Fitting a nanobody to an archaeal flagella cluster protein

A tyrosine on a short helix is the landmark of this site on an archaeal flagella cluster protein. The starting nanobody gathers CDR1 and CDR2 side chains around its ring, while the framework and CDR3 reach a neighboring strand. All the structures and binding effects here come from computation, and none has been measured.

Target sequence: MASVENIDEMKSYLTPREENEMTASYQNTTSIACPVCEESFDYLVVCKRPETSLSLGKVMNLCTVTNEDGRLFLFTHE

Starting nanobody: QVQLQESGGGLVQPGGSLRLSCAASGRTFGSYIASWFRQAPGKEREFVAVANWETGRTFYADSVQGRFTVSRDDAKNTVYLQMNSLKPEDTAVYYCAIVDLESRSDGDYYWGQGTQVTVSA

Structure prediction before any mutation:
């Protein structure tokens, strides 16, 4: 299982999917582990604004990271 | 600022091989991650492979693992995708992409124009 500590670098290994004014989502099409819990994850969601709206469809675990600039990153676990 | 040009696509029989090239201009593949994606008509763009030459990390889609290999030639500022044991399901337009790790902008992928690969008897 691969470990990538730099989230901006990690984003570059993932598959970009949906992007809008509020968020950008990247599907984990690799074997990279979540940098928070070290489990597999499904999507990285980059929150572009301090207020954002998400629809997850169901209850799931989220791991959260805030970078040096205060930007929030969410890792979804199904 | 960065322009990517794919080449090497074409028509090939099942079981054949092709090597795609992605030449960059305006900027080198410096601190870089190079990716290959593909898109068949009516389908969503699909991940194929990604490589980071600085760290040695590489990832391949399960559908191409063991058949495709990413490599580079820094002197030519070119990234390659070697495709072996091609199948009809590999038919798609193939795109290379790079990510500038020094950019802090979301959506900082630079995309090529694409090259058609057709695998047909």
């Amino acid at each position: 299982m691969a470990s990538v500590e730099n989230i901006d670098e990690m984003k570059s290994y993932l598959t970009p999917r949906e992007e809008n004014e509020m968020t950008a989502s990247y599907q984990n099409t690799t074997s990279i582990a979540c940098p928070v819990c070290e489990e597999s994850f499904d999507y990285l969601v980059v929150c572009k604004r301090p207020e954002t709206s998400l629809s997850l469809g169901k209850v799931m675990n989220l791991c959260t990271v805030t970078n040096e600039d205060g930007r929030l990153f969410l890792f979804t676990h199904e | 600022q960065v322009q990517l040009q794919e080449s090497g696509g074409g028509l090939v029989q099942p079981g054949g091989s092709l090597r795609l090239s992605c030449a960059a201009s305006g900027r080198t593949f410096g601190s870089y991650i190079a990716s290959w994606f593909r898109q068949a008509p009516g389908k969503e763009r699909e991940f194929v492979a990604v490589a980071n030459w600085e760290t040695g990390r590489t990832f391949y889609a399960d559908s191409v693992q063991g058949r495709f290999t990413v490599s580079r030639d820094d002197a030519k500022n070119t990234v390659y995708l070697q495709m072996n044991s091609l199948k009809p399901e590999d038919t798609a337009v193939y795109y290379c992409a790079i990510v500038d790790l020094e950019s802090r902008s979301d959506g900082d992928y630079y995309w090529g124009q694409g090259t058609q690969v057709t695998v047909s008897a």

Residues are numbered sequentially along each chain, not by an antibody scheme. The tyrosine is target Y13, which shares its helix with D8, E9, K11 and S12. The strand carries T15, P16 and R17. Each design mutates the best design so far and is compared with it.

1. With F59W+G107H+Y109M, predicted binding is reduced, and the model finds no reliable pose. Binder F59, in CDR2, lies against target A2, Y13, T30 and I32, where tryptophan may be too large. In CDR3, methionine lacks the hydroxyl of Y109, a residue that hydrogen bonds to the target backbone, and histidine adds bulk near target E19 and Y26. The starting design stays.

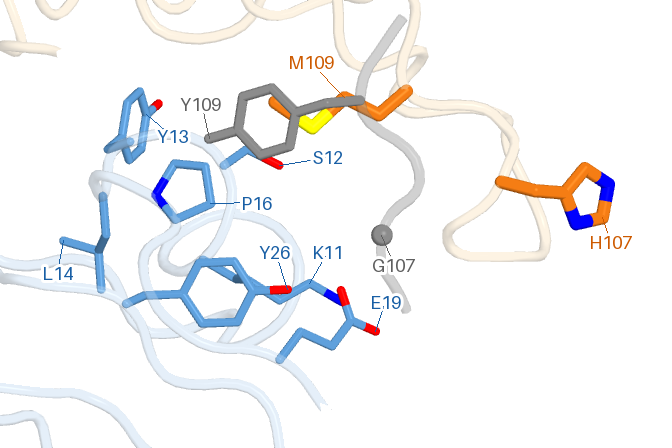
Y109M and G107H, laid onto the earlier pose near target K11, S12, P16, E19 and Y26, with old side chains gray, new ones orange and target residues blue. Dashes in these pictures mark polar contacts in a single prediction; only those that persist from model to model count as bonds in the text.

2. Y109R improves predicted binding and is carried forward. Arginine, a good partner for backbone carbonyls, keeps the tyrosine's hydrogen bonds to target K11 and L14 and its contact with P16. It gives up target S12 and Y26, however, and binder R57 loses its salt bridge to target E9, so the contacts do not explain the gain.

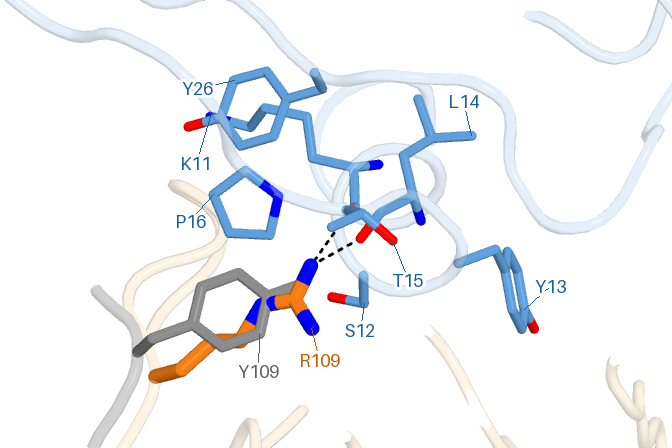
Y109R beside target K11, S12, L14, P16 and Y26.

3. I33V+S105T scores far above the best design so far, and both mutations are kept. The shorter valine in CDR1 still rests on target S12 and Y13 but no longer reaches E9. Binder R57 regains its salt bridge to E9 and now touches target V4. Position 105 has no lasting contact either way, so the trim at 33 is the tempting explanation, though it is not tested alone.

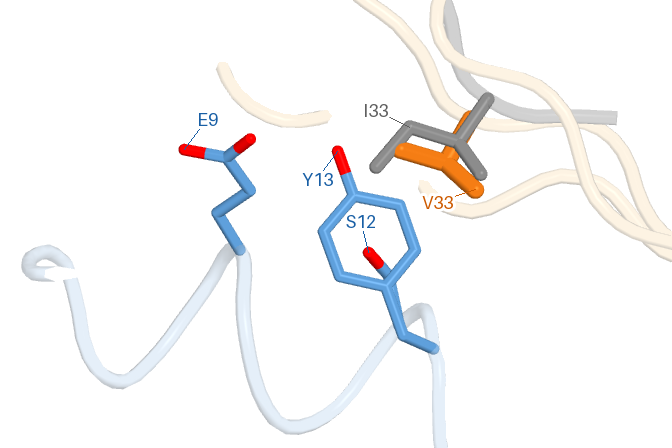
I33V beside target E9, S12 and Y13.

4. F59Y+L101M+R109K is computed to be strongly unfavorable and yields no trustworthy pose. Tyrosine adds a hydroxyl to a ring in largely nonpolar surroundings. Methionine replaces the CDR3 leucine lying against target E9, and lysine offers fewer hydrogen bonding options than arginine at the target K11 backbone. These mild-looking swaps cannot be judged separately.

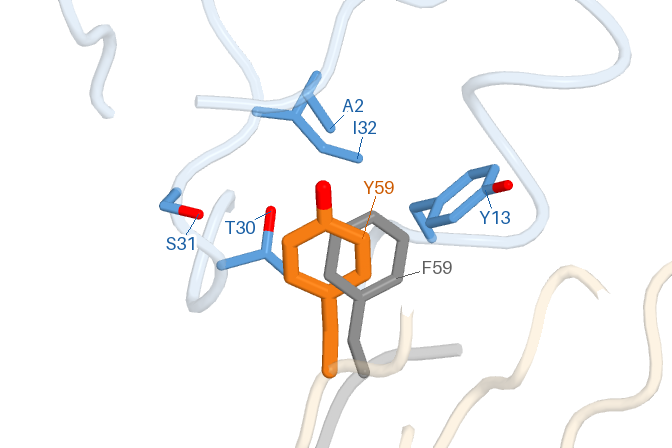
F59Y among target A2, Y13, T30 and I32.

5. V33L+T55F sharply reduces predicted binding, and the complex becomes uncertain. Leucine branches farther out than valine where the binder meets target S12 and Y13. Phenylalanine puts a large ring at a CDR2 position that only grazes target E9 and Y13. Crowding beside the helix is a plausible cause.

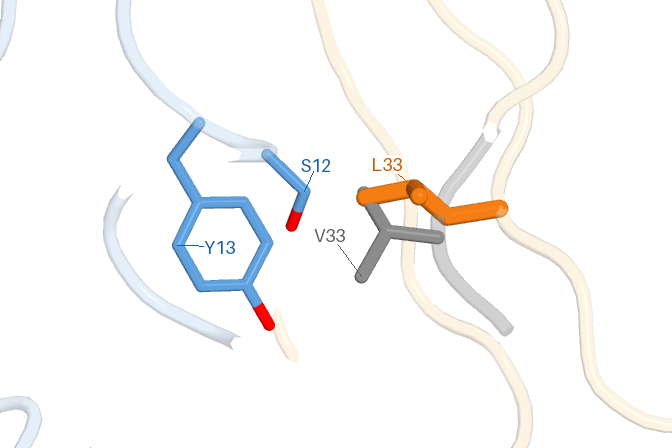
V33L next to target S12 and Y13.

6. Under V50P+T55S+R109H, the modelled interface deteriorates badly and the pose shifts. Binder P50 still touches target Y13 and H109 keeps P16, but the hydrogen bond from 109 to K11 goes, and S55 has no stable contact. Binder V33 loses Y13, N52 loses its hydrogen bond to it, and F47 moves from target T29 toward Y13. Proline, which lacks a backbone NH, may distort the strand leading into CDR2.

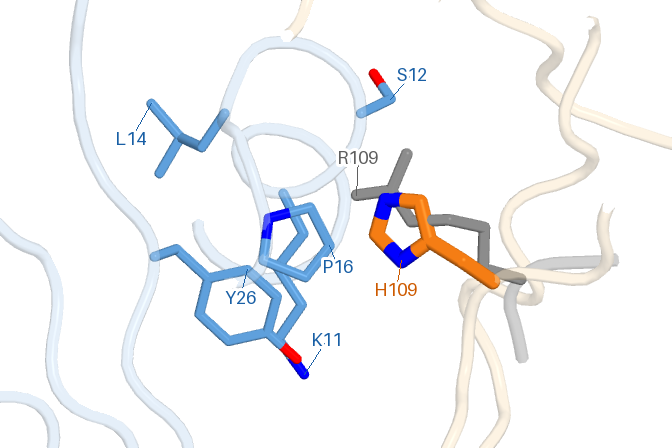
R109H near target K11, S12, L14 and P16.

7. V33A+T55D+V99Y falls far below the best design so far in predicted binding, with no dependable pose. Alanine removes surface that meets target S12 and Y13, and aspartate brings negative charge near target E9. Tyrosine is also much larger than the CDR3 valine resting on S12. Any of these could be responsible.

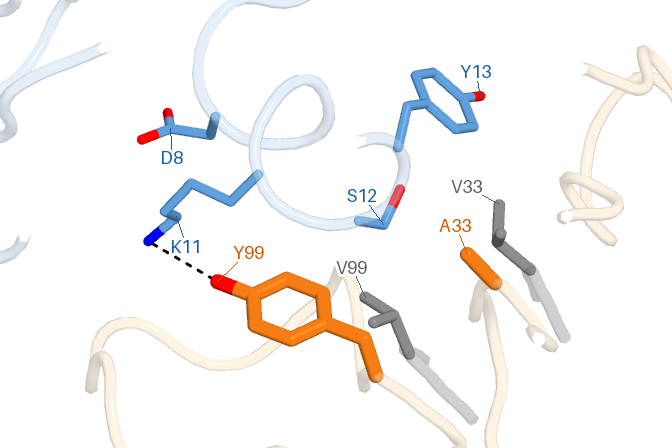
V99Y and V33A by target D8, K11, S12 and Y13.

8. V99L alone causes a large drop in predicted binding, and the nanobody cannot be placed with confidence. Binder V99 sits against the small target S12, and leucine is just one carbon larger. The inference is that this spot has little spare room or needs valine's branched shape, which also fits the result with tyrosine.

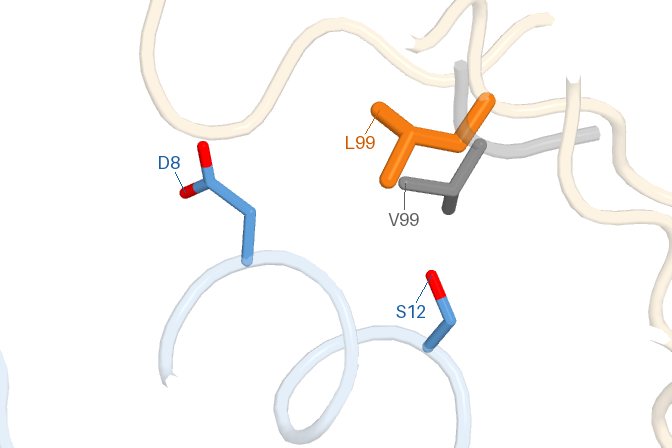
V99L near target D8 and S12.

9. For R57V+F59H+R109L, predicted binding is greatly reduced and no clear pose emerges. Binder R57 hydrogen bonds to the backbone of target S3, pairs with E9 and lies along V4 and Y13, and valine can make neither polar link. Histidine makes the ring at 59 smaller and more polar, while a leucine side chain cannot hydrogen bond to target K11.

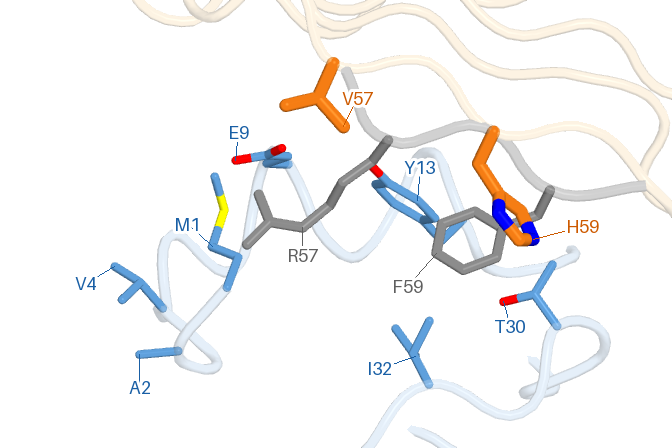
F59H and R57V among target A2, V4, E9, Y13, T30 and I32.

10. F59L+D106Y+R109Q is computed to be very unfavorable. Binder L59 keeps target Y13 and T30 but loses A2 and I32, suggesting that leucine underfills the space. In CDR3, Y106 trades a salt bridge with target R71 for packing against D69 and R71, and Q109 only skims the target. Binder V33 again loses target Y13, and N52 its hydrogen bond there.

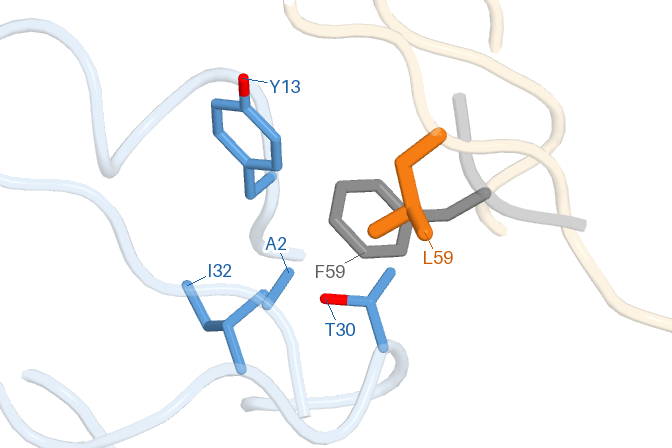
F59L with target A2, Y13, T30 and I32.

11. With T55V+D100L+R109H, predicted binding is improved, and all three mutations are carried forward. Binder V55 brushes target E9 and Y13 just as threonine did, and position 100 makes no lasting contact. H109 keeps target P16 but drops the hydrogen bond to K11. The contacts offer no explanation, though the result suggests that this bond is dispensable and that histidine alone does not account for design 6.

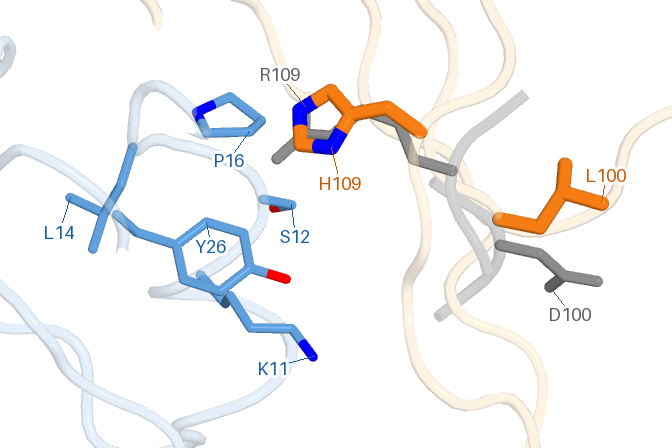
R109H and D100L, with target K11, S12, L14 and P16.

12. N52D+G107K scores far below the best design so far and has no convincing pose. Binder N52, in CDR2, both touches target Y13 and hydrogen bonds to it. Aspartate has a similar shape but loses the amide donor and adds negative charge near target E9. Lysine at 107 may meanwhile repel the nearby target K11.

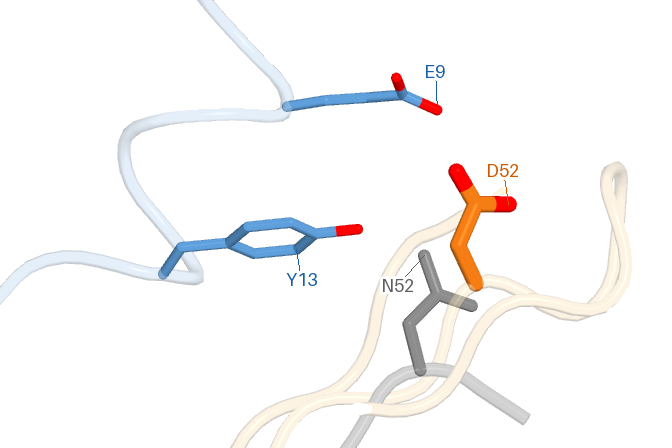
N52D beside target E9 and Y13.

13. V55N+L101N+H109W greatly reduces predicted binding despite several new contacts. Binder N55 hydrogen bonds to target E9 and Y13, W109 touches S12 as well as P16, and D106 forms a salt bridge with K11. In exchange, binder N101 loses target E9 and framework F37 loses P16. The lost packing may matter more than the new polar bonds, which compete with water.

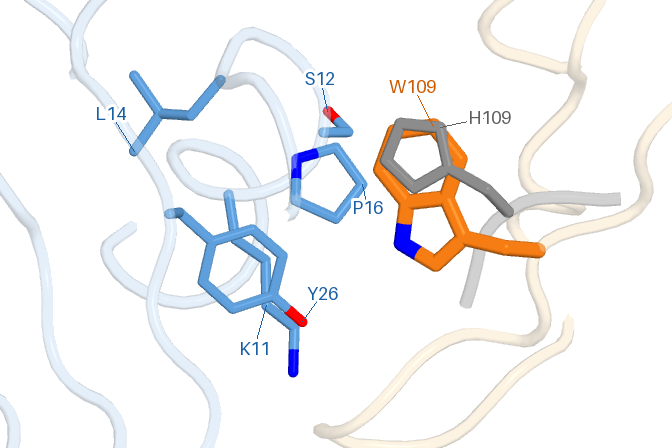
H109W by target K11, S12, L14 and P16.

14. After V33A+N52D+V55D, the modelled interface deteriorates severely, leaving the pose unresolved. Alanine thins the binder's contact with target S12 and Y13, and both new aspartates fall near target E9. Charge repulsion is a reasonable guess, consistent with designs 7 and 12, though neither aspartate is tested alone.

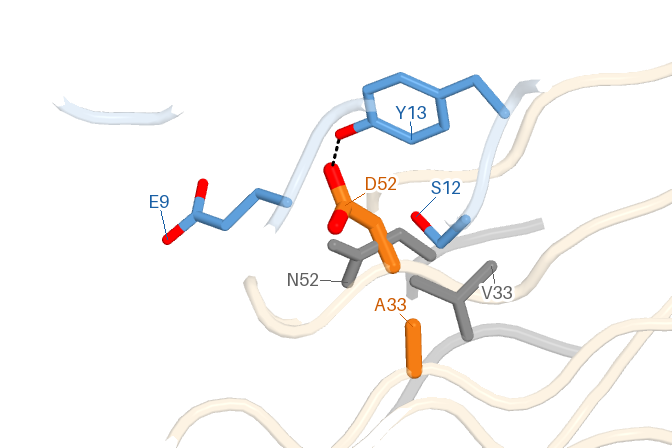
N52D and V33A near target E9, S12 and Y13.

15. V50F+N52Y+D106N is predicted to bind far more weakly, with no credible pose. Binder V50 and N52 both already touch target Y13, so two aromatic rings may overfill that space. D106 now meets target K11 through a backbone hydrogen bond. Asparagine could keep such a bond, but it removes a negative charge near that lysine.

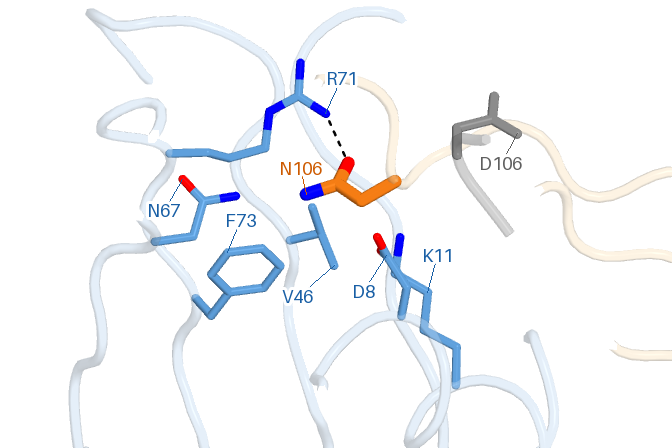
D106N near target D8, K11 and R71.

16. N52R+D106S+H109D is computed to be highly unfavorable, although binder R52 forms a salt bridge with target E9 and D109 forms one with K11. These replace the contacts of N52 with target Y13 and of H109 with P16, while S106 only grazes D8. Binder V33 also loses Y13, F47 loses T29 and F59 loses A2. Matching charges apparently cannot repay the disturbed packing.

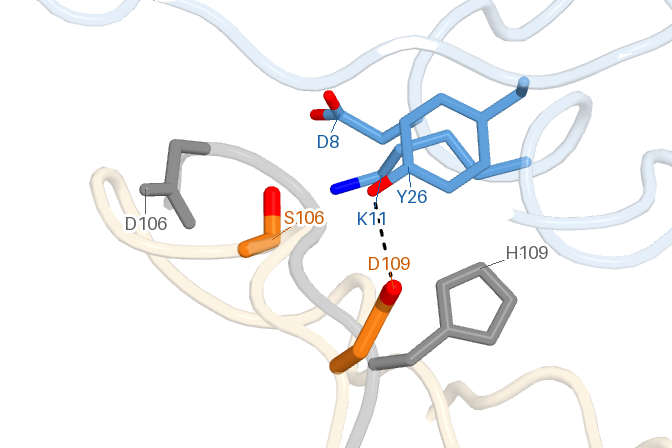
H109D and D106S near target D8, K11 and Y26, with the old binder laid onto the new pose.

17. With V55Y+L101N, predicted binding is much reduced and the placement is uncertain. Tyrosine brings a large ring to the edge of target E9 and Y13, as phenylalanine did in design 5. Asparagine removes the leucine that rests on E9, as in design 13. Either mutation could be the cause.

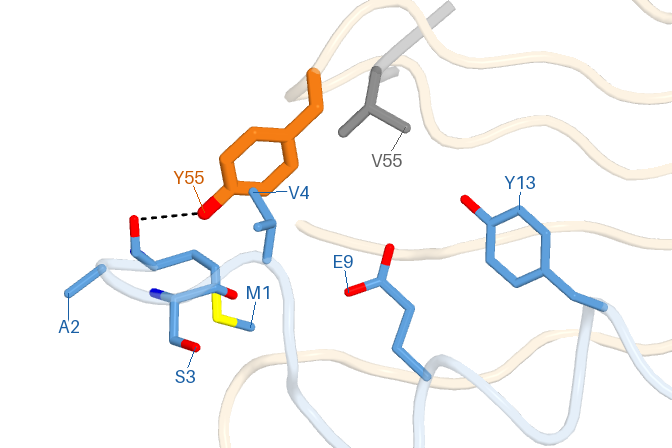
V55Y near target A2, S3, V4, E9 and Y13.

18. N52R+D106S scores far below the best design so far, and the model settles on no pose. Arginine displaces the compact amide at target Y13, and serine removes the acid near target K11. Because binder H109 is retained here, these two mutations suffice for a large predicted loss without the H109D of design 16.

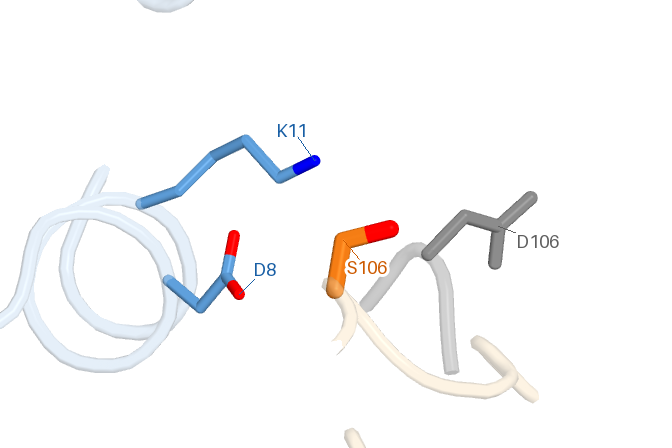
D106S laid onto the earlier pose, near target D8 and K11.

The best design overall is design 11, which carries I33V+T55V+D100L+S105T+Y109H relative to the start. Its predicted binding is greatly improved, and its interface is modelled with confidence.

Final nanobody: QVQLQESGGGLVQPGGSLRLSCAASGRTFGSYVASWFRQAPGKEREFVAVANWEVGRTFYADSVQGRFTVSRDDAKNTVYLQMNSLKPEDTAVYYCAIVLLESRTDGDHYWGQGTQVTVSA

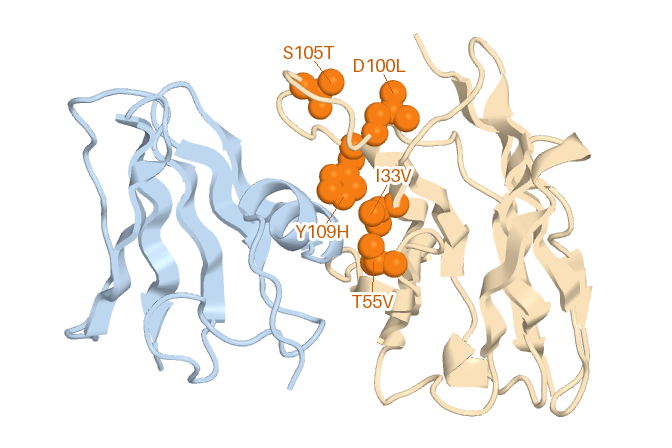
The whole final complex, with the target pale blue, the binder pale orange and side chains that differ from the start as orange spheres.

The predictions favor a close fit around target S12 and Y13. That means compact valines at binder positions 33, 50 and 99, an asparagine at 52 to hydrogen bond with Y13, and a phenylalanine at 59 spanning target A2, Y13, T30 and I32. Binder R57 supplies a positive charge for target E9 and a hydrogen bond to the S3 backbone, while L101 rests on E9 and D106 lies by K11.

Along the target strand, binder F37, H109 and W111 cover P16, and E44 and R45 hold R17. Binder F47 meets target T29 and T30 in a nearby loop. These framework residues are never mutated, so their importance is inferred from contacts alone. Position 109 has some latitude, with both arginine and histidine appearing in designs of improved predicted binding.

The predictions disfavor extra bulk against the helix, most clearly at binder position 99. With less certainty, since the mutations come in groups, they also disfavor acids near target E9, large rings at binder 50, 52 or 55, replacing F59, and new polar bonds gained at the expense of packing on target Y13 and P16.